Antibody Fv designs against mouse Stard4

A lysine on a loop of mouse StAR-related lipid transfer protein 4 (Stard4) stands out at this site, meeting two glutamates and three aromatic residues of the starting antibody Fv. Around it lie a lysine-rich strand, a polar helix face and loops bearing leucines. Every structure and effect on binding here comes from computation, not experiment.

Target: ASISTKLQNTLIQYHSIKEDEWRVAKKVKDVTVWRKPSEEFNGYLYKAQGVMDDVVNNVIDHIRPGPWRLDWDRLMTSLDVLEHFEENCCVMRYTTAGQLLNIISPREFVDFSYTVGYEEGLLSCGVSVEWSETRPEFVRGYNHPCGWFCVPLKDSPSQSLLTGYIQTDLRGMIPQSAVDTAMASTLANFYSDLRKGLR

Starting design: VH: QVQLQESGPGLVKPSQTLSLTCTVSGYSISSGYFWGWIRQHPGKGLEWIGSIYHSGSTYYNPSLKSLVTISADTSKNQFSLKLSSVTAADTAVYYCAREVDYYDSEGYMDVWGQGTTVTVSS VL: DIQMTQSPSSVSASVGDRVTITCKASQGINSYLAWYQQKPGKAPEPLIYAASYLQSGVPSRFSGSGSGTDFTLTISSLQPEDFATYYCQQAYSTPYTFGQGTKLEIK

A model of the two together, with the target as the first chain:
Amino acid sequence: ASISTKLQNTLIQYHSIKEDEWRVAKKVKDVTVWRKPSEEFNGYLYKAQGVMDDVVNNVIDHIRPGPWRLDWDRLMTSLDVLEHFEENCCVMRYTTAGQLLNIISPREFVDFSYTVGYEEGLLSCGVSVEWSETRPEFVRGYNHPCGWFCVPLKDSPSQSLLTGYIQTDLRGMIPQSAVDTAMASTLANFYSDLRKGLR
Amino acid sequence: QVQLQESGPGLVKPSQTLSLTCTVSGYSISSGYFWGWIRQHPGKGLEWIGSIYHSGSTYYNPSLKSLVTISADTSKNQFSLKLSSVTAADTAVYYCAREVDYYDSEGYMDVWGQGTTVTVSS
Amino acid sequence: DIQMTQSPSSVSASVGDRVTITCKASQGINSYLAWYQQKPGKAPEPLIYAASYLQSGVPSRFSGSGSGTDFTLTISSLQPEDFATYYCQQAYSTPYTFGQGTKLEIK
């Protein structure tokens, strides 16, 4: 309860950060990715935004923990729900593929996930939690408060605007330049993969 | 191994529509990647024309957007370029290419066709 | 659109020489830069992506460096098959744009 309220309020705060605080990191295929220094860790808070050709509920249903996430998200290699609290919140454990010729080796995350209404749409957000079980084939990463806002486009009700805030501590011994390269490209490609998955 | 091959007429008259097809072997275009067209002008170098994702999403160079259509035919494992209202400035070698869609290397062309020369001449 | 400017336009060099080619972007592109090699009558072939990562099968004598606006392709010991034209390409922003090319000729 208090974790979900705090998480939601943090994401709303990020969504209010003024445009001039952001620097563009990548702008391809109708997706813009920005970044600014994170206040949570020594790294960046990324913002991504692009239009989806689907309604809010279907877009968010494909992002939140559920049966379709592994069908389209080629970075995510597994997803397990470890604890189920309500239909809109859970603890999940997921893993990611290696990146940049395995300079970023496979990671695992254990996250609290919470989905809630936001204006005329939805917010699906998360944050990593402590989980004692580790597995030697993965480096345990940490997602600081993160999430996806999805609202209908005003003049095009079959479309929605998807805005994400991502700040991931990949942990381990990774050159910062590799992290910076991988994060913005991953966010841009997330949109391409999701668009494929919604079809 | 993945191979791309351009086909189409090498001579097109001004104001006509240039139409090219890229045939892909060794990989199904419906399995991933973006599929793009790049042209190389004499003395001016390379220009990205646009790309298509197999799902039908297209992305065009804004300088050509009103004149260009890229389409895909997954049943034939082909994608095509149409460029309308051509002029002498459209004379170039036209390449099709596979554009990487990996989460860490998006936007790079990892496989190219051999190229086809198109001359726009009256 | 982001302009990519290469220098020099051409280089004459001998087998065994160390050759450096530069590419400058009209604005910051982080590390989203590729290098291609094109031999006469052939399509470009990929060498490097993300400024410094070698494509599979590319000899280790090729290396890339740089970020922001200034980038460098280096061939540490020139081989006969390296005489070609080299192009950089930014993948930071669509439309993707290419440098005008650098022709590497045998001395």

Numbering is sequential along each chain. Antibody residues are marked heavy-chain or light-chain; all others belong to the target.

1. What happens with tyrosine in place of heavy-chain Phe34, serine in place of heavy-chain Tyr102 and serine in place of light-chain Ala91? Result: Predicted binding is greatly improved, and this becomes the working design. In CDR-H1, the tyrosine still rests against Lys29, reaches Lys196 and hydrogen-bonds to Ser192. In CDR-H3, a ring that only grazed Asn189 gives way to a backbone hydrogen bond with it. The light-chain serine keeps alanine's backbone bond to Lys26. No single swap can claim the gain.

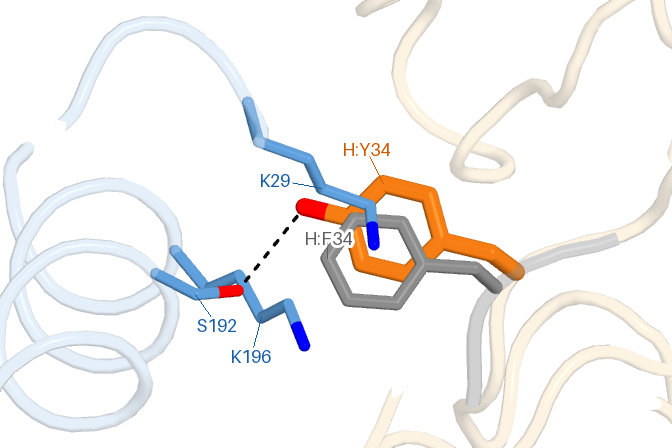
Tyrosine (orange) in place of heavy-chain Phe34 (gray), with target residues Lys29, Ser192 and Lys196 (blue). These views use one predicted model apiece and draw its polar contacts as dashes; the text follows the consensus of the predictions, so the two can differ.

2. How does the design fare with tyrosine in place of heavy-chain Ser102 and phenylalanine in place of heavy-chain Glu106? Result: It ranks far lower. The tyrosine trades the Asn189 bond for contact with Arg74. Phenylalanine lies against Lys26, Val28 and Lys29, but cannot reproduce glutamate's salt bridge to Lys26 or its hydrogen bonds to Ser185 and Asn189. Either CDR-H3 swap could be responsible.

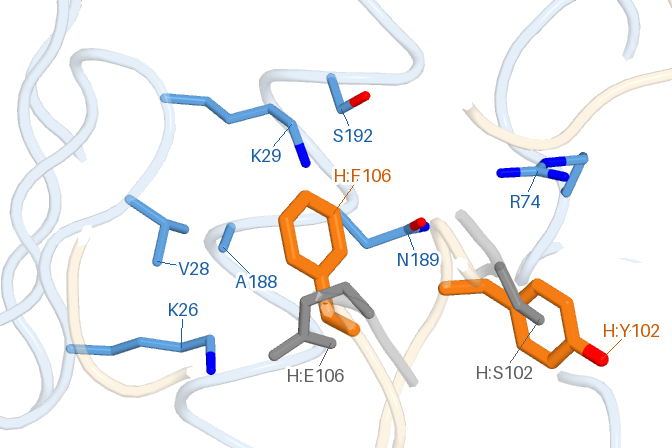
Phenylalanine and tyrosine in place of heavy-chain Glu106 and Ser102, with target Lys26, Arg74 and Asn189.

3. What does serine in place of heavy-chain Tyr103 do? Result: The design is predicted to bind much more weakly. This CDR-H3 tyrosine nestles among Arg74, Leu75, Ala97 and Gln99 and hydrogen-bonds to the Gly98 backbone. Serine meets Asn189 and Asp193 instead, and the antibody shifts on the target, suggesting that the large side chain is an anchor.

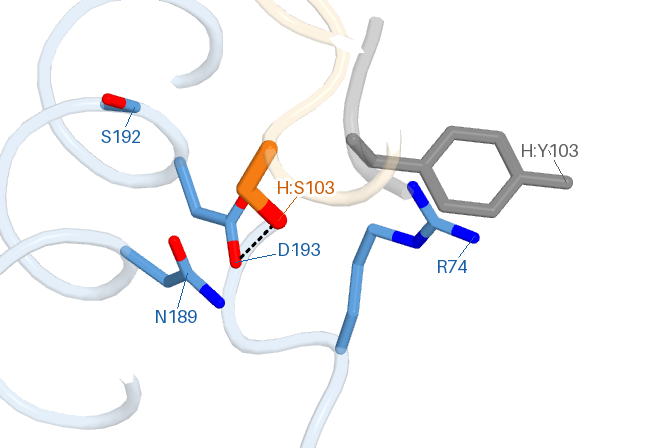
Serine in place of heavy-chain Tyr103, the old binder overlaid on the new pose, with target Arg74, Asn189 and Asp193.

4. What about tyrosine in place of heavy-chain Ser102 and phenylalanine in place of heavy-chain Tyr103? Result: A far weaker binder is expected. Phenylalanine retains Leu75 and Gln99 but lacks a hydroxyl, and the Gly98 bond disappears. The new tyrosine only brushes Arg74 and Asn189. Its cost cannot be separated from that of the missing hydroxyl.

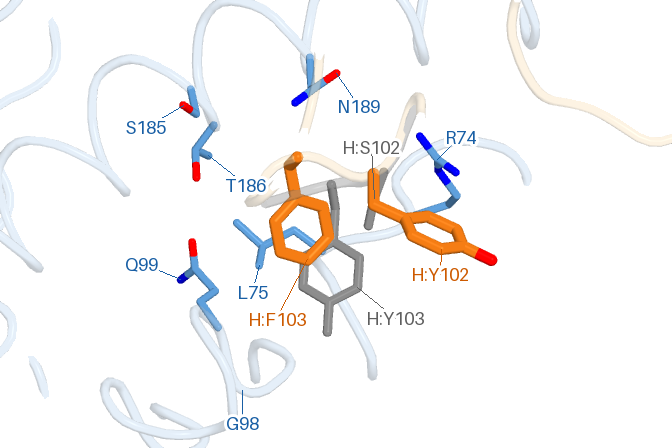
Tyrosine and phenylalanine in place of heavy-chain Ser102 and Tyr103, with target Leu75, Gly98, Gln99 and Asn189.

5. What follows from tyrosine in place of both heavy-chain Ser102 and light-chain Ser31, with leucine in place of light-chain Tyr53? Result: Predicted binding is sharply reduced. The new CDR-L1 ring reaches Leu100 and Thr181, but the CDR-L2 leucine loses its predecessor's hold on Leu100 and Leu101. Heavy-chain position 102 again gives up its Asn189 bond.

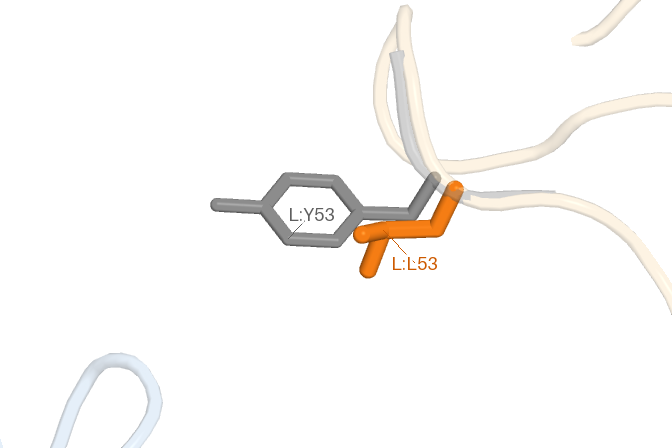
Leucine in place of light-chain Tyr53, the old binder overlaid on the new pose, with no target residue near enough to draw.

6. How do tyrosine in place of heavy-chain Ser102 and alanine in place of heavy-chain Ser105 fare? Result: The design ranks much lower. Alanine removes only a faint contact with Asn189. The tyrosine leans on Arg74, while heavy-chain Tyr103 loses Arg74 and Ala97. The added ring is the likelier cause, perhaps by disturbing its neighbor.

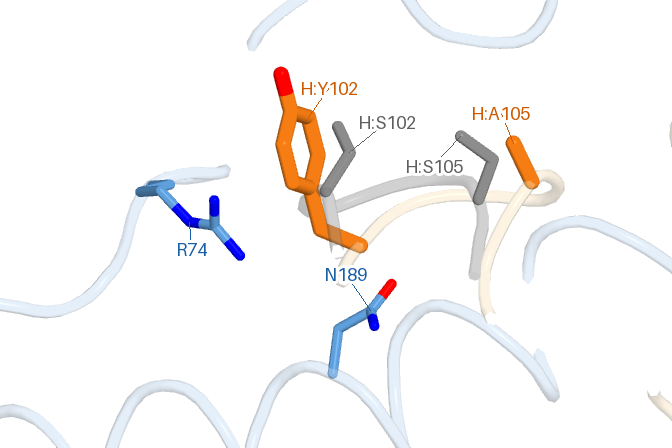
Tyrosine and alanine in place of heavy-chain Ser102 and Ser105, with target Arg74 and Asn189.

7. What is the effect of valine in place of heavy-chain Ser105? Result: The antibody is predicted to bind slightly more tightly and becomes the working design. Like serine, valine skims Asn189, but it also grazes Leu100, which may suit its nonpolar side chain. Elsewhere, light-chain Thr94 gains a hydrogen bond to the Lys29 backbone.

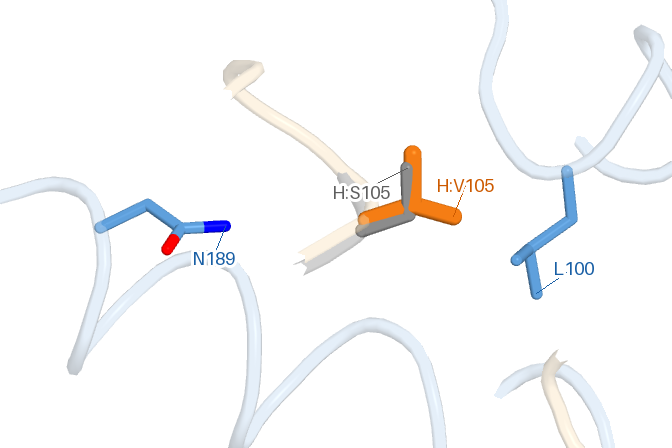
Valine in place of heavy-chain Ser105, with target Leu100 and Asn189.

8. What if the heavy chain takes glutamate in place of Asp101, tyrosine in place of Ser102 and serine in place of Val105? Result: Predicted binding is greatly reduced. The longer acid preserves the salt bridges to Arg74 and Lys196 and remains near the like-charged Asp193. The tyrosine settles against Arg74, Leu75 and Asn189, while heavy-chain Tyr103 loses its Arg74 contact and Asn189 bond. Valine's light contacts also vanish.

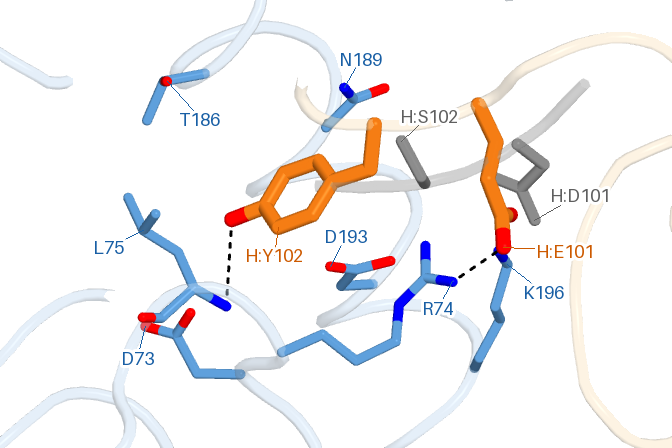
Glutamate and tyrosine in place of heavy-chain Asp101 and Ser102, with target Arg74, Asp193 and Lys196.

9. What comes of glutamate in place of heavy-chain Ser102, tyrosine in place of light-chain Ala50 and tryptophan in place of light-chain Tyr92? Result: Predicted binding is essentially unchanged, so the working design stays. Glutamate loses the Asn189 bond, while the CDR-L2 tyrosine reaches Leu101. In CDR-L3, tryptophan exchanges contacts with Val24 and Lys27 for Thr181 and Ala184 on the helix. Gains and losses may cancel.

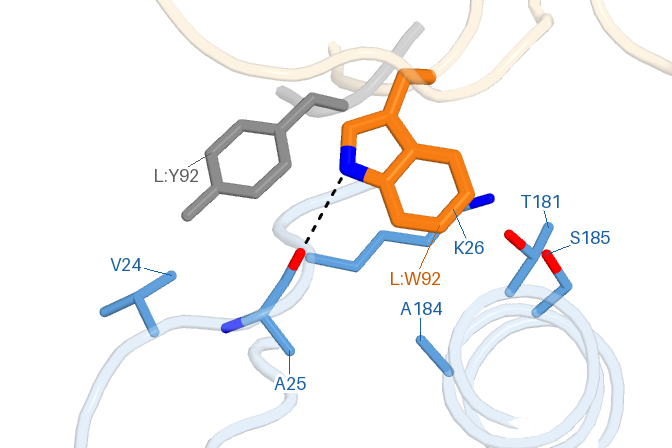
Tryptophan in place of light-chain Tyr92, with target Ala25, Lys26, Thr181 and Ala184.

10. How about asparagine in place of heavy-chain Ser57, arginine in place of light-chain Lys24 and tryptophan in place of light-chain Asn30? Result: This is expected to be a weaker binder. Asparagine keeps the hydrogen bond to Arg199, and arginine, like the lysine, makes no lasting contact. Tryptophan retains a bond to the Ala25 backbone and adds contact with Arg23 and Arg35. Heavy-chain Glu106 and light-chain Tyr92 lose some packing, but the contacts do not clearly explain the decline.

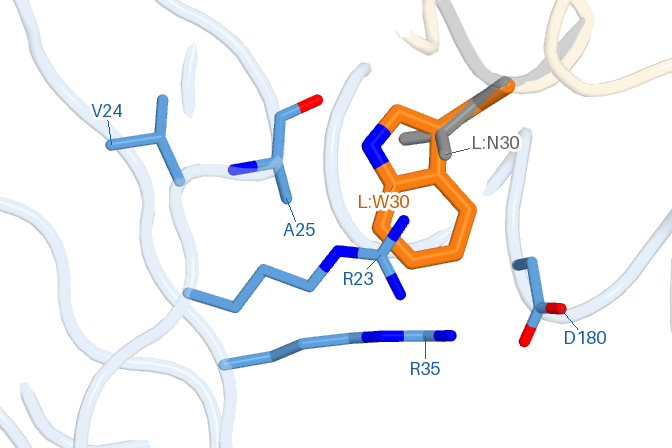
Tryptophan in place of light-chain Asn30, with target Arg23, Ala25 and Arg35.

11. What if the heavy chain carries proline in place of Val100, tyrosine in place of Ser102 and serine in place of Val105? Result: Much weaker binding is predicted. Neither the proline nor the new serine holds the target, and tyrosine again exchanges the Asn189 bond for Arg74 contact. Heavy-chain Asp101 loses its Lys196 salt bridge and backbone bond to Arg74, possibly because proline or tyrosine reshapes the loop.

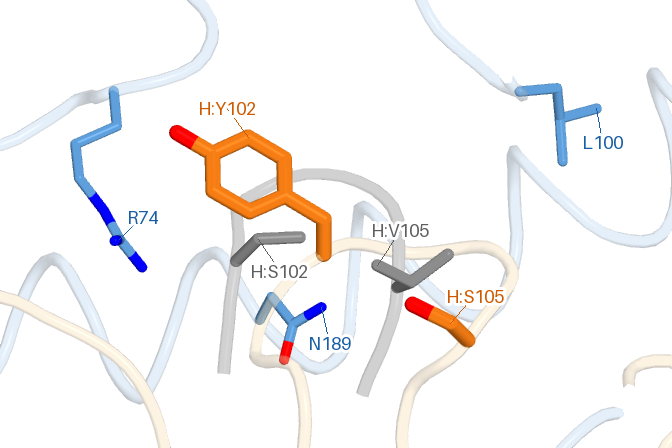
Tyrosine and serine in place of heavy-chain Ser102 and Val105, with target Arg74, Leu100 and Asn189.

12. How does a heavy chain fare with tyrosine in place of Ser102, tryptophan in place of Asp104 and serine in place of Val105? Result: The design ranks far lower. Tryptophan covers Leu100 and Thr181 but forfeits aspartate's Gln99 contact and hydrogen bond to the Leu100 backbone. The tyrosine, again on Arg74, accompanies other steep declines, so tryptophan's own effect is uncertain.

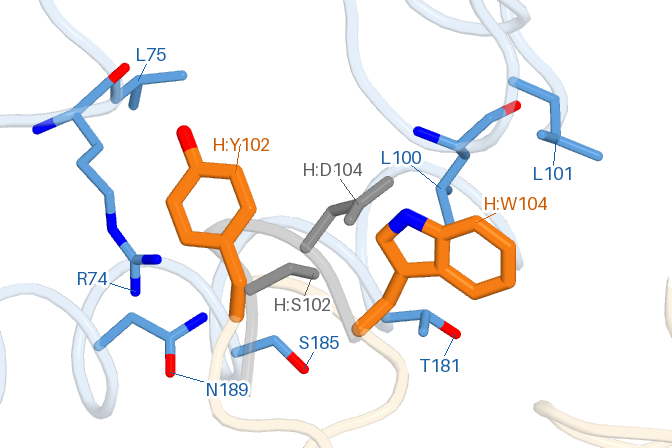
Tryptophan and tyrosine in place of heavy-chain Asp104 and Ser102, the old binder overlaid on the new pose, with target Arg74, Leu100 and Thr181.

13. What happens with asparagine in place of heavy-chain Ser57, tyrosine in place of both heavy-chain Glu106 and light-chain Asn30, and tryptophan in place of light-chain Tyr92? Result: Predicted binding is slightly improved, and all four swaps enter the working design. The light-chain rings reach the helix, tyrosine at Asp180 and Thr181, tryptophan at Thr181 and Ala184. Asparagine trades the Arg199 bond for contact with Arg195. The heavy-chain tyrosine hydrogen-bonds to Lys26, giving up glutamate's salt bridge and bonds to the helix. The added packing may outweigh these losses, though no swap is isolated.

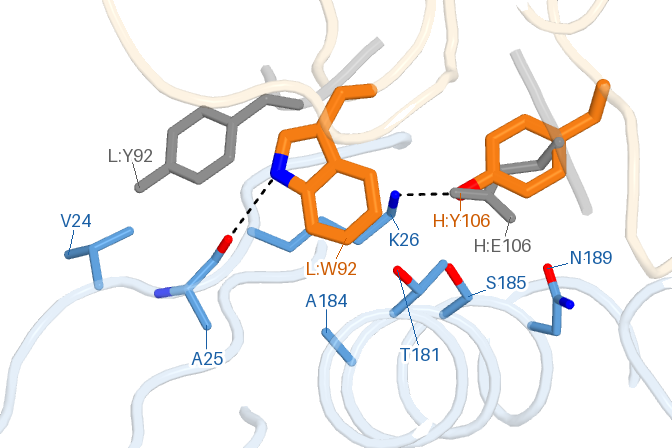
Tryptophan in place of light-chain Tyr92 and tyrosine in place of heavy-chain Glu106, with target Lys26, Thr181 and Ala184.

14. What does tryptophan in place of light-chain Ser93 do? Result: The design is predicted to bind slightly more weakly. Tryptophan spreads along the strand from Val24 to Lys27, but serine's hydrogen bond to the Lys27 backbone goes, as does the backbone bond from light-chain Trp92 to Lys26. Hydrogen bonding seems to matter more than bulk here.

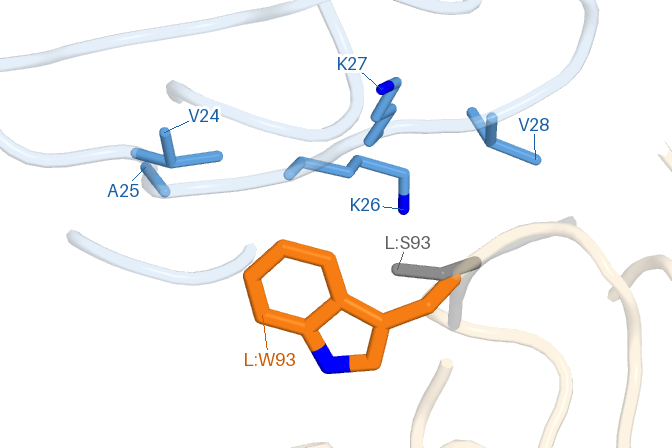
Tryptophan in place of light-chain Ser93, with target residues Val24 through Val28.

Design 13 ranks highest and is predicted to bind far more tightly than the start, with a confidently modelled interface. It combines the swaps from designs 1, 7 and 13.

Final design: VH: QVQLQESGPGLVKPSQTLSLTCTVSGYSISSGYYWGWIRQHPGKGLEWIGSIYHSGNTYYNPSLKSLVTISADTSKNQFSLKLSSVTAADTAVYYCAREVDSYDVYGYMDVWGQGTTVTVSS VL: DIQMTQSPSSVSASVGDRVTITCKASQGIYSYLAWYQQKPGKAPEPLIYAASYLQSGVPSRFSGSGSGTDFTLTISSLQPEDFATYYCQQSWSTPYTFGQGTKLEIK

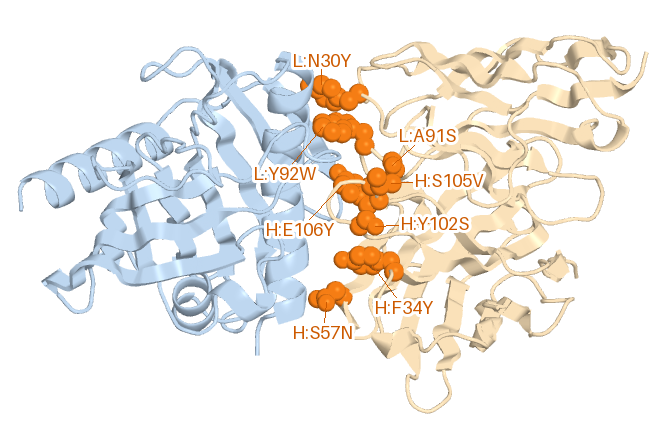
The final complex, with the target pale blue, the binder pale orange and side chains that differ from the start as orange spheres.

The predictions favor acids facing this target's basic residues: heavy-chain Glu99 at Lys29, and heavy-chain Asp101 at Arg74 and Lys196. Aromatic residues supply much of the packing. Heavy-chain Tyr103, beside Arg74 and Leu75, has the clearest support; heavy-chain Tyr34 and Tyr106 and light-chain Tyr30 and Trp92 are supported only in combinations. Short polar residues bond to the target's backbone, notably heavy-chain Asp104 and light-chain Ser93 and Thr94. Valine is mildly preferred to serine at heavy-chain position 105.

The predictions also favor serine at heavy-chain position 102, with glutamate apparently tolerated. Avoid tyrosine there: every design restoring it ranks far lower, although it is never the only swap. Avoid shrinking heavy-chain Tyr103 to serine and, less critically, putting tryptophan in place of light-chain Ser93, where broader contact comes at the price of hydrogen bonds.